Mutating an antibody Fv against a DUF600 family protein

The target is a DUF600 family protein from Anaerolineae bacterium, possibly a single domain of it: MMSERGFFDLTDTPTEEIYQVIGQFIAGAIPEAWLSATAYAEIEEEDHGLTFGVYVPAVAPDSIRDFAAGAELYLAFDELRRRLRKPGQVPWVKAQFTVQRDGRFDLEFTYPEDA

The starting Fv, with its heavy chain (HC) and light chain (LC) each numbered sequentially: VH: QVQLVQSGAEVKKPGSSVKVSCKASGGTLSTNTVSWVRQAPGQGLEWMGGILTLTGKTNYAQKFQGRVTITADESTSTAYMELSSLRSEDTAVYYCARQGFSLRGSEDDEGDLEIIWGQGTTVTVSS VL: QSALTQPASVSASPGQSITISCTGTSSDVGGDDYVSWYQQHPGKAPKLLIFDVSERPSGVSHRFSGSKSGNTASLTISGLQAEDEADYYCASLYDLLNYVFGTGTKVTVL

The two are predicted to dock like this:
Amino acid sequence: MMSERGFFDLTDTPTEEIYQVIGQFIAGAIPEAWLSATAYAEIEEEDHGLTFGVYVPAVAPDSIRDFAAGAELYLAFDELRRRLRKPGQVPWVKAQFTVQRDGRFDLEFTYPEDA
Amino acid sequence: QVQLVQSGAEVKKPGSSVKVSCKASGGTLSTNTVSWVRQAPGQGLEWMGGILTLTGKTNYAQKFQGRVTITADESTSTAYMELSSLRSEDTAVYYCARQGFSLRGSEDDEGDLEIIWGQGTTVTVSS
Amino acid sequence: QSALTQPASVSASPGQSITISCTGTSSDVGGDDYVSWYQQHPGKAPKLLIFDVSERPSGVSHRFSGSKSGNTASLTISGLQAEDEADYYCASLYDLLNYVFGTGTKVTVL
Repeated sequence: MMSERGFFDLTDTPTEEIYQVIGQFIAGAIPEAWLSATAYAEIEEEDHGLTFGVYVPAVAPDSIRDFAAGAELYLAFDELRRRLRKPGQVPWVKAQFTVQRDGRFDLEFTYPEDA
Repeated sequence: QVQLVQSGAEVKKPGSSVKVSCKASGGTLSTNTVSWVRQAPGQGLEWMGGILTLTGKTNYAQKFQGRVTITADESTSTAYMELSSLRSEDTAVYYCARQGFSLRGSEDDEGDLEIIWGQGTTVTVSS
Repeated sequence: QSALTQPASVSASPGQSITISCTGTSSDVGGDDYVSWYQQHPGKAPKLLIFDVSERPSGVSHRFSGSKSGNTASLTISGLQAEDEADYYCASLYDLLNYVFGTGTKVTVL
């Protein structure tokens, strides 16, 4: 994932591998055993976006805790947003990536008219 | 068509260390998790630890904590497991296994969970 | 630390059904739906048969099914065939970096 320039750069990364990047940075950010986790991205056209995440800890399955979403998660969602945008199509403004502890995930997008 | 190819068999003396390699062929390790699992002769499977190959985060089974080190090298698509202070009880076949993140199916496609295993590396610890 | 408990062996005749139990605790088997089953023939690496308690990967026969009740997961092999003679392991996954395997069950086809 490192480019020649030494930055985290996903420009040449296949879309399917970007999903793996997201999953790994979610799992890597959680400091304890967990059952499920969700990363949220909110990216607007004129502002920088924001990413944040929550997880269900294995020790307390009825609770939800926050994890620190790093810049790599933001960049991965931003690349998906750029890559999945078709000419004339409005890009999504919200995404959520929900992963289970076995690595299976669901991905949802919200568009401006659906929000 | 991703295959995991492990380094060859090793014969080691008690007290020494072994480092087993696990190389992805026909694909990459950089976007997967890799686990190391061993099996002593006539015994069951024993999980030793694993690594998130992109972030470098590891976790080890308590039994091996302090003796095992798992690493990954993205540039060569290779994961490594090093076990130190070897004893005769460490005689086993050592497997690497890789698993990725799978999109959950939204229709009848349940979204396969694929685990790919290396061929195993026999480590014999004898005096 | 604790391995999941399986019977050491199970045997049956071709065409019969067998069930292999896998008993853990509320923190592994009973806590969620993340139990898997592996088949291992002699000299071979394990093969995934069942994940998430009851899901079959592509290419795995419908003769293999999985279920869970409380702290016990079960693998059922229906229509037993000679090639089903192997060792079977359950495993519980806590989070991509935490596994525990069962003690293993040798299946003998009579």

All structures here, and all effects on binding, are computational predictions rather than measurements.

Does HC L54S improve complementarity at the interface with the target?

Prediction: No, binding worsens. In CDR-H2, Leu54 lies against target Met1, Val21, Gln24 and Phe25. Serine keeps the backbone hydrogen bond to Gln24 but reaches none of the others, probably leaving a largely hydrophobic patch uncovered. The starting design remains the parent sequence, to which the next mutations are applied.

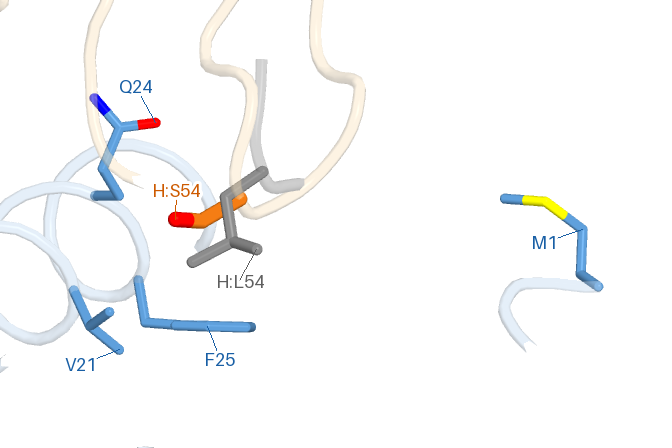
HC L54S beside target Met1, Val21, Gln24 and Phe25, with the old side chain gray, the new one orange and target residues blue. Only one of the repeated predictions is pictured each time, with dashes for its possible hydrogen bonds; only those that persist from model to model count as bonds in the text.

Should I expect HC S102T, HC L113F and LC L96S together to boost binding?

Prediction: No, expect a steep decline. HC Thr102 preserves the backbone pairing with target Gly103 and Phe105, and HC Phe113, like the leucine, only grazes the target. LC Ser96 keeps its backbone bond to target Arg101 but gives up leucine's packing against Arg101, Asp102 and Gly103. The salt bridge from HC Arg104 to target Asp106 also goes. Lost packing is a plausible cause, though no mutation is tested alone.

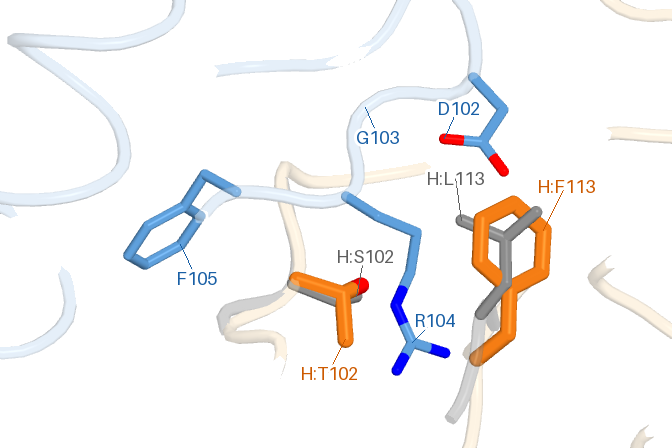
HC S102T and L113F near target Asp102, Gly103, Arg104 and Phe105.

What does HC L52S do to the binder's affinity for the target?

Prediction: It lowers it sharply. Leu52 in CDR-H2 rests against Ala27 of a target helix, and with serine the complex cannot be modelled reliably. A small polar side chain likely cannot replace this nonpolar contact, or support the loop as leucine does.

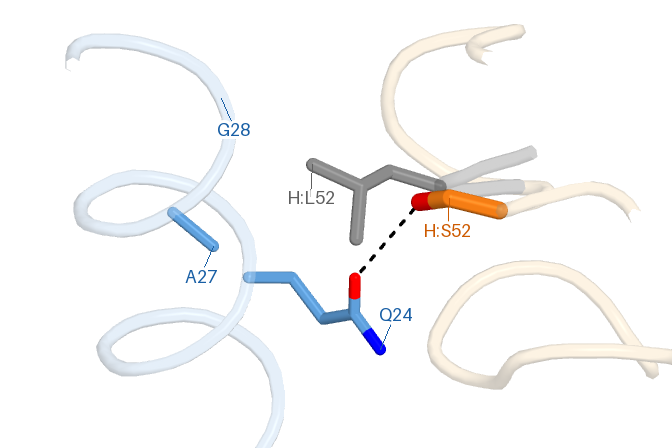
HC L52S near target Gln24, Ala27 and Gly28.

Suppose HC S102I, HC R104D and LC L93R were introduced. What would happen to binding?

Prediction: It would probably weaken greatly, and no dependable binding mode emerges. In the parent sequence, HC Ser102 and Arg104 pair backbone to backbone with a target strand, HC Arg104 forms a salt bridge with target Asp106, and LC Leu93 contacts target Arg101 and Asp102. The mutations would put an acid near Asp106 and a base near Arg101, so repulsion may contribute.

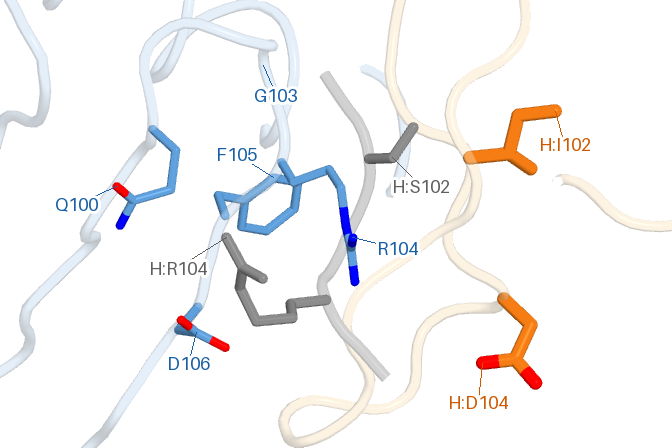
HC R104D and S102I, laid onto the parent's pose, near target Gln100, Gly103, Arg104, Phe105 and Asp106.

Does binding rise after HC S102T, L103K and E110D?

Prediction: Yes, it rises, and this design becomes the parent sequence. Within CDR-H3, Thr102 keeps the backbone pairing, while Lys103 retains leucine's contact with target Phe105 and also reaches Tyr19. Asp110 loses glutamate's backbone hydrogen bond to target Arg104. Threonine favors extended backbones, and lysine's long chain can lie along aromatic rings; either could help, but the gain belongs to the set.

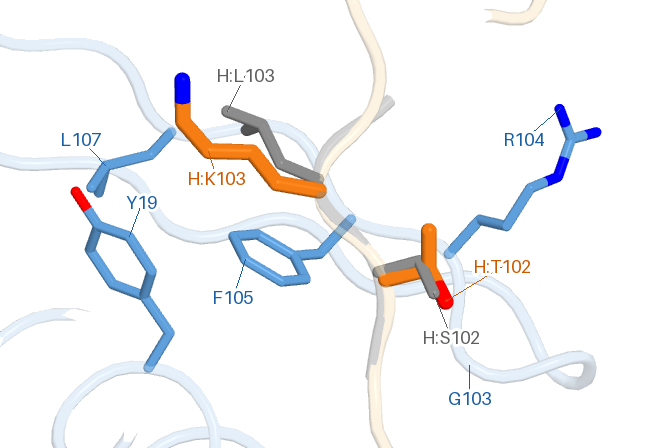
HC S102T and L103K near target Tyr19, Gly103, Arg104, Phe105 and Leu107.

Does LC D33A improve the fit to the target?

Prediction: Yes, binding improves, and Ala33 is carried forward. Asp33 in CDR-L1 has no stable target contact, and alanine only brushes target Arg101, but the neighbors shift. LC Tyr34 moves its hydrogen bond from target Gln100 to Asp102, LC Asp32 trades its salt bridge with Arg101 for a backbone hydrogen bond, and HC Leu113 settles against Asp102. The benefit seems indirect, perhaps from thinning the negative charge in this acidic loop.

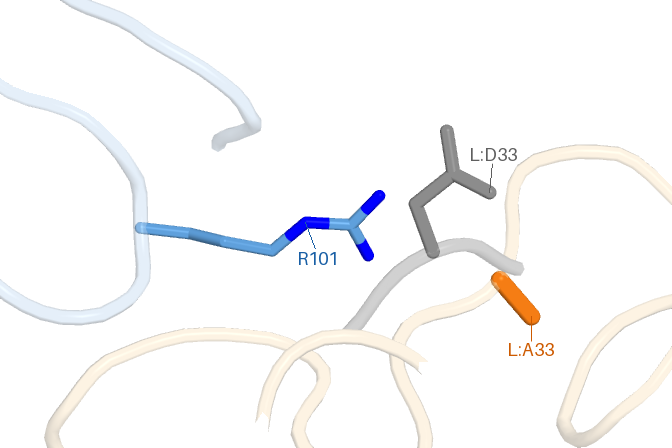
LC D33A beside target Arg101, with the old binder laid onto the new pose.

Should I expect HC K103W to boost binding?

Prediction: No, expect a large drop. Lys103 lies against target Tyr19 and Phe105. Tryptophan instead occupies the pocket of target Gln20, Gly23, Gln24, Val99, Gly103 and Phe105, which HC Phe101 fills in the parent sequence. This suggests that the bulky ring pulls CDR-H3 out of register, consistent with the loss of the HC Arg104 salt bridge to target Asp106.

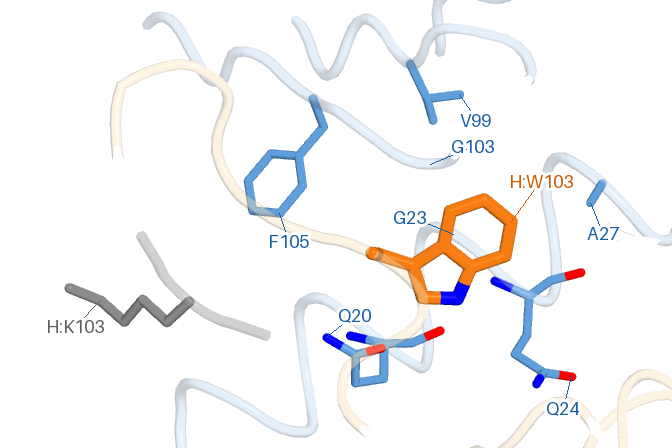
HC K103W near target Gln20, Gly23, Gln24, Ala27, Val99, Gly103 and Phe105, with the old binder laid onto the new pose.

What do HC F101Y and LC D95S do to affinity?

Prediction: They lower it substantially. HC Tyr101 keeps phenylalanine's pocket contacts and adds a hydrogen bond to the backbone of target Gly23. LC Ser95 stays against target Trp34 and adds a backbone bond to Arg101. These contacts do not explain the decline, though burying a hydroxyl in a snug pocket may cost more than its bond returns.

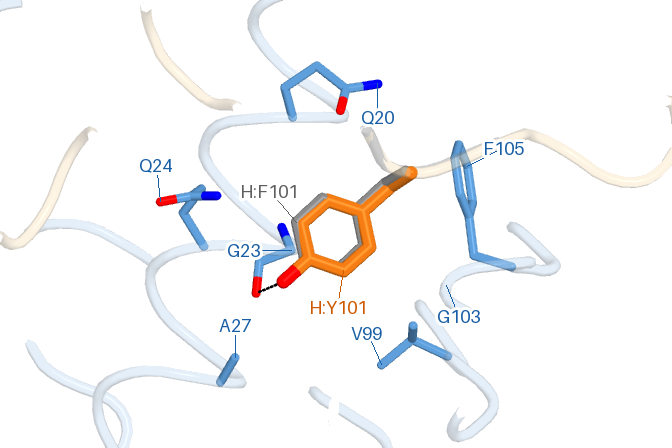
HC F101Y among target Gln20, Gly23, Gln24, Ala27, Val99, Gly103 and Phe105.

Suppose HC S30P and G100K were introduced. How would binding respond?

Prediction: Probably with little change at all. Pro30 in CDR-H1 loses serine's hydrogen bond to target Glu17, while Lys100 in CDR-H3 leans on target Gln20, which glycine hardly reaches. The effects may cancel, or both may be minor. The parent sequence stays as it is.

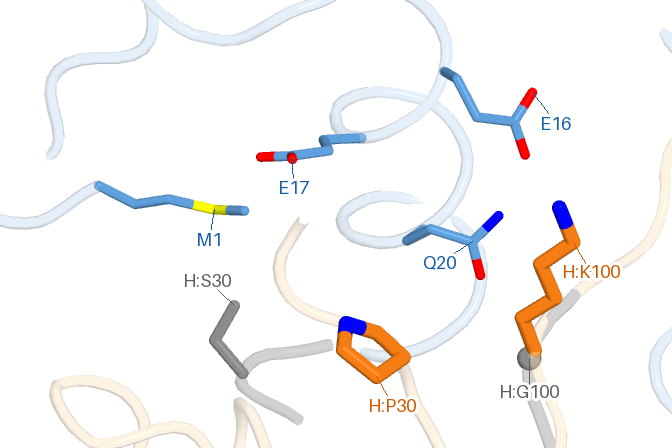
HC G100K and S30P near target Met1, Glu16, Glu17 and Gln20.

Determine whether binding rises after HC T33I and D110E.

Prediction: Yes, it rises, and both mutations join the parent sequence. In the current parent's model, Asp110 makes a backbone hydrogen bond to target Arg104. The restored glutamate keeps it and adds a salt bridge, presumably through its longer reach. Ile33, like threonine, only skims target Gln24. The salt bridge is the more visible explanation, but isoleucine may contribute too.

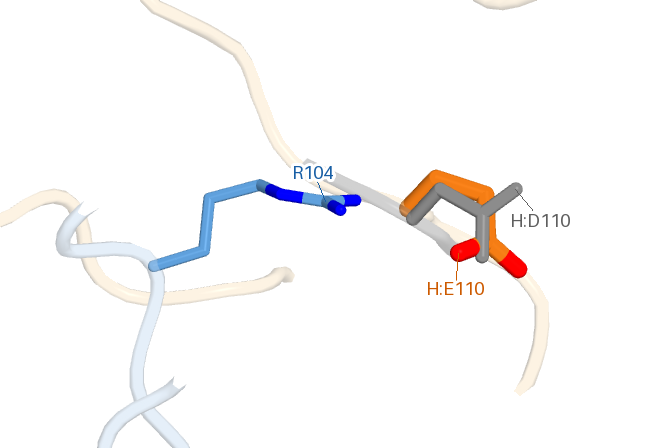
HC D110E beside target Arg104.

Do HC F101Y and LC A33S improve complementarity with the target?

Prediction: No, binding worsens severely, leaving no trustworthy model of the complex. Each mutation adds a hydroxyl, one in the pocket held by HC Phe101 and one at the edge of target Arg101. Both designs containing HC Tyr101 fare badly, which casts suspicion on it, although each carries another mutation.

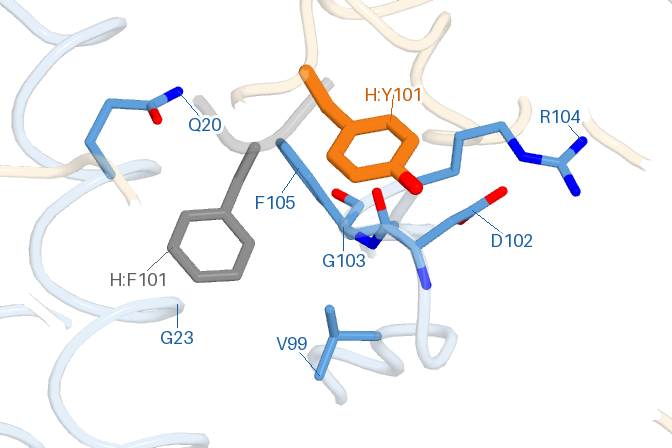
HC F101Y, laid onto the parent's pose, near target Gln20, Gly23, Val99, Asp102, Gly103, Arg104 and Phe105.

Should I expect a boost from HC K57V?

Prediction: No, expect essentially no change. Valine keeps this CDR-H2 position against target Gly28 but drops lysine's hydrogen bonds to the backbone of target Ala27 and Ile30. Those bonds apparently add little, perhaps because water can replace them. The parent sequence keeps lysine.

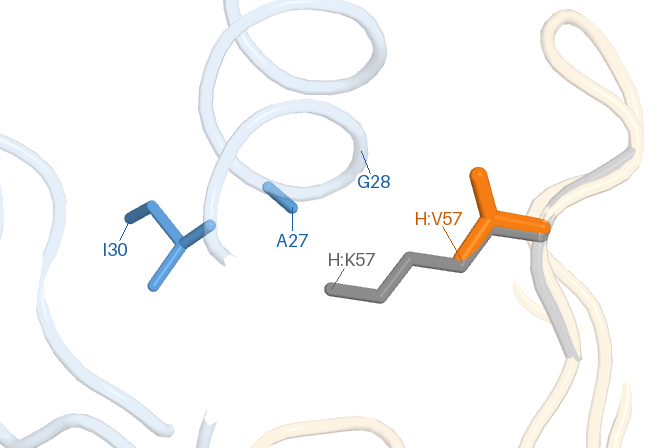
HC K57V near target Ala27, Gly28 and Ile30.

What do HC F101I, HC K103D and LC Y94G do to affinity?

Prediction: They lower it markedly. HC Ile101 still touches target Gly23, Gly103 and Phe105 but no longer packs with Gln20, Gln24 or Val99. HC Asp103 stays against Phe105, and LC Gly94 sheds some of tyrosine's faint contacts. HC Glu110 also loses its bonds to target Arg104. An underfilled pocket is a likely contributor, though the mutations cannot be separated.

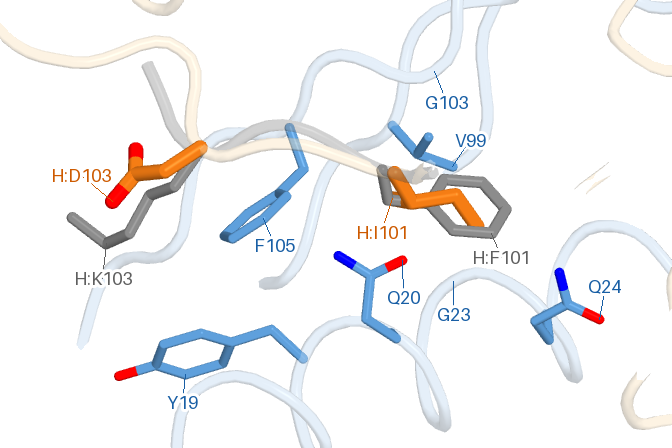
HC F101I and K103D near target Tyr19, Gln20, Gly23, Gln24, Val99, Gly103 and Phe105.

Suppose HC T55Q were introduced. What would happen to binding?

Prediction: It would probably stay about the same. Threonine touches target Gln24 and Phe25, and glutamine keeps only Phe25. Some packing by HC Leu113 and LC Leu93 also slips. Position 55 seems more forgiving than the CDR-H2 leucines, but the mutation is not kept.

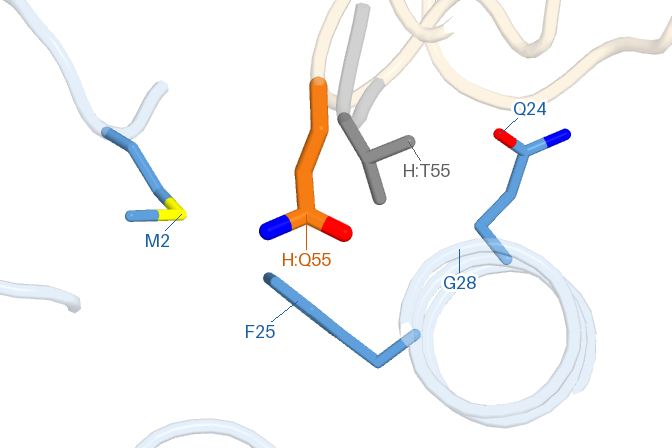
HC T55Q near target Met2, Gln24, Phe25 and Gly28.

Does binding rise after HC K57W, HC Q99G and LC D95M?

Prediction: No, it falls a long way. HC Trp57 makes no lasting target contact, and HC Gly99 loses glutamine's hydrogen bond to the backbone of target Asp102. LC Met95 keeps target Ala33 but loses aspartate's packing and hydrogen bond with Trp34. HC Leu52 also leaves target Ala27. Since valine is tolerated at HC 57, losing lysine's bonds is unlikely to be the whole cause.

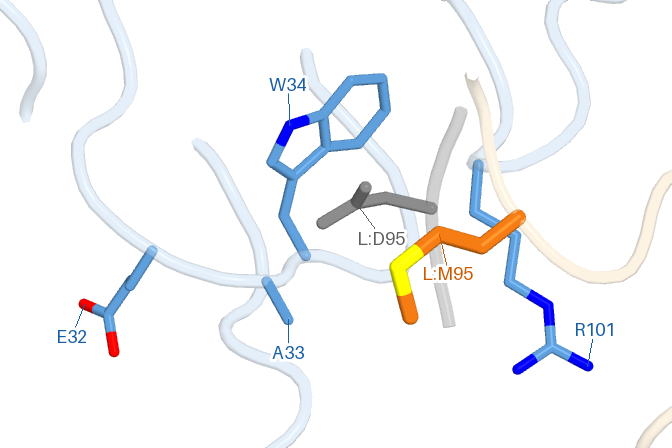
LC D95M near target Glu32, Ala33, Trp34 and Arg101.

Do HC S30N, HC N32H and LC Y94V improve the interface?

Prediction: No, binding is roughly unchanged, and the mutations are not retained. HC Asn30 loses the hydrogen bond to target Glu17. HC His32 keeps the bond to target Gln24, which uses the binder's backbone and so need not depend on the side chain. LC Val94, like tyrosine, sits only loosely near target Ala33 and Ala58.

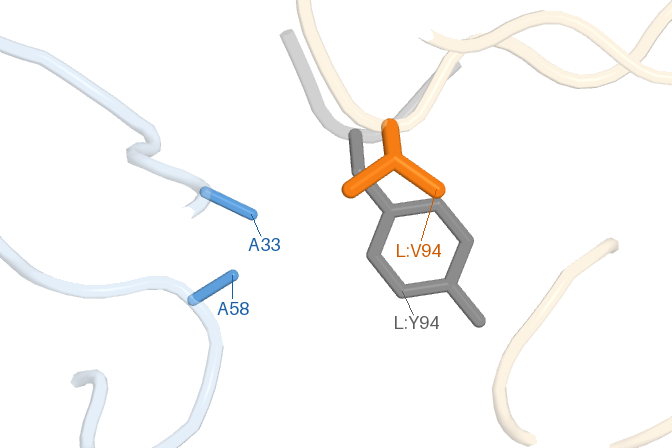
LC Y94V near target Ala33 and Ala58.

The best design overall carries HC T33I, S102T and L103K with LC D33A, and has its original HC Glu110 back. Its interface is modelled confidently, and it is predicted to bind far better than the start. Its sequence is: VH: QVQLVQSGAEVKKPGSSVKVSCKASGGTLSTNIVSWVRQAPGQGLEWMGGILTLTGKTNYAQKFQGRVTITADESTSTAYMELSSLRSEDTAVYYCARQGFTKRGSEDDEGDLEIIWGQGTTVTVSS VL: QSALTQPASVSASPGQSITISCTGTSSDVGGDAYVSWYQQHPGKAPKLLIFDVSERPSGVSHRFSGSKSGNTASLTISGLQAEDEADYYCASLYDLLNYVFGTGTKVTVL

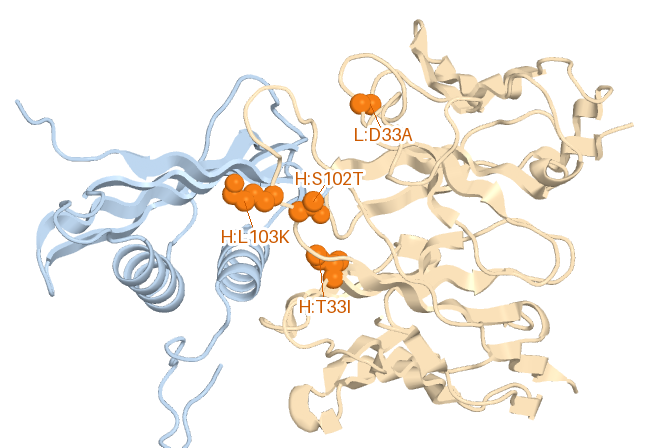
The final complex, with the target pale blue, the binder pale orange and side chains that differ from the start as orange spheres.

The predictions favor a binder that grips both the target helix around Gln24 and the strand around Phe105. Between them, HC 101 does best with phenylalanine; designs with tyrosine or isoleucine there, always alongside other mutations, fare much worse. The helix calls for hydrophobic leucines at HC 52 and 54, where serine is costly. Along the strand, the favored arrangement is backbone pairing through HC Thr102 and Arg104, with a flexible lysine at HC 103 and no tryptophan there.

The favored charges are complementary, with HC Arg104 facing target Asp106, and HC Glu110 and LC Asp52 facing target Arg104. Around target Arg101, Asp102 and Trp34, the best models keep LC Tyr34, Leu93, Asp95 and Leu96 and HC Gln99, and prefer alanine to aspartate at LC 33. HC 30, 32, 55, 57 and 100 and LC 94 accept some substitutions with little predicted effect. The models argue against shrinking hydrophobic contacts, reversing paired charges, or assuming that an extra hydrogen bond means tighter binding.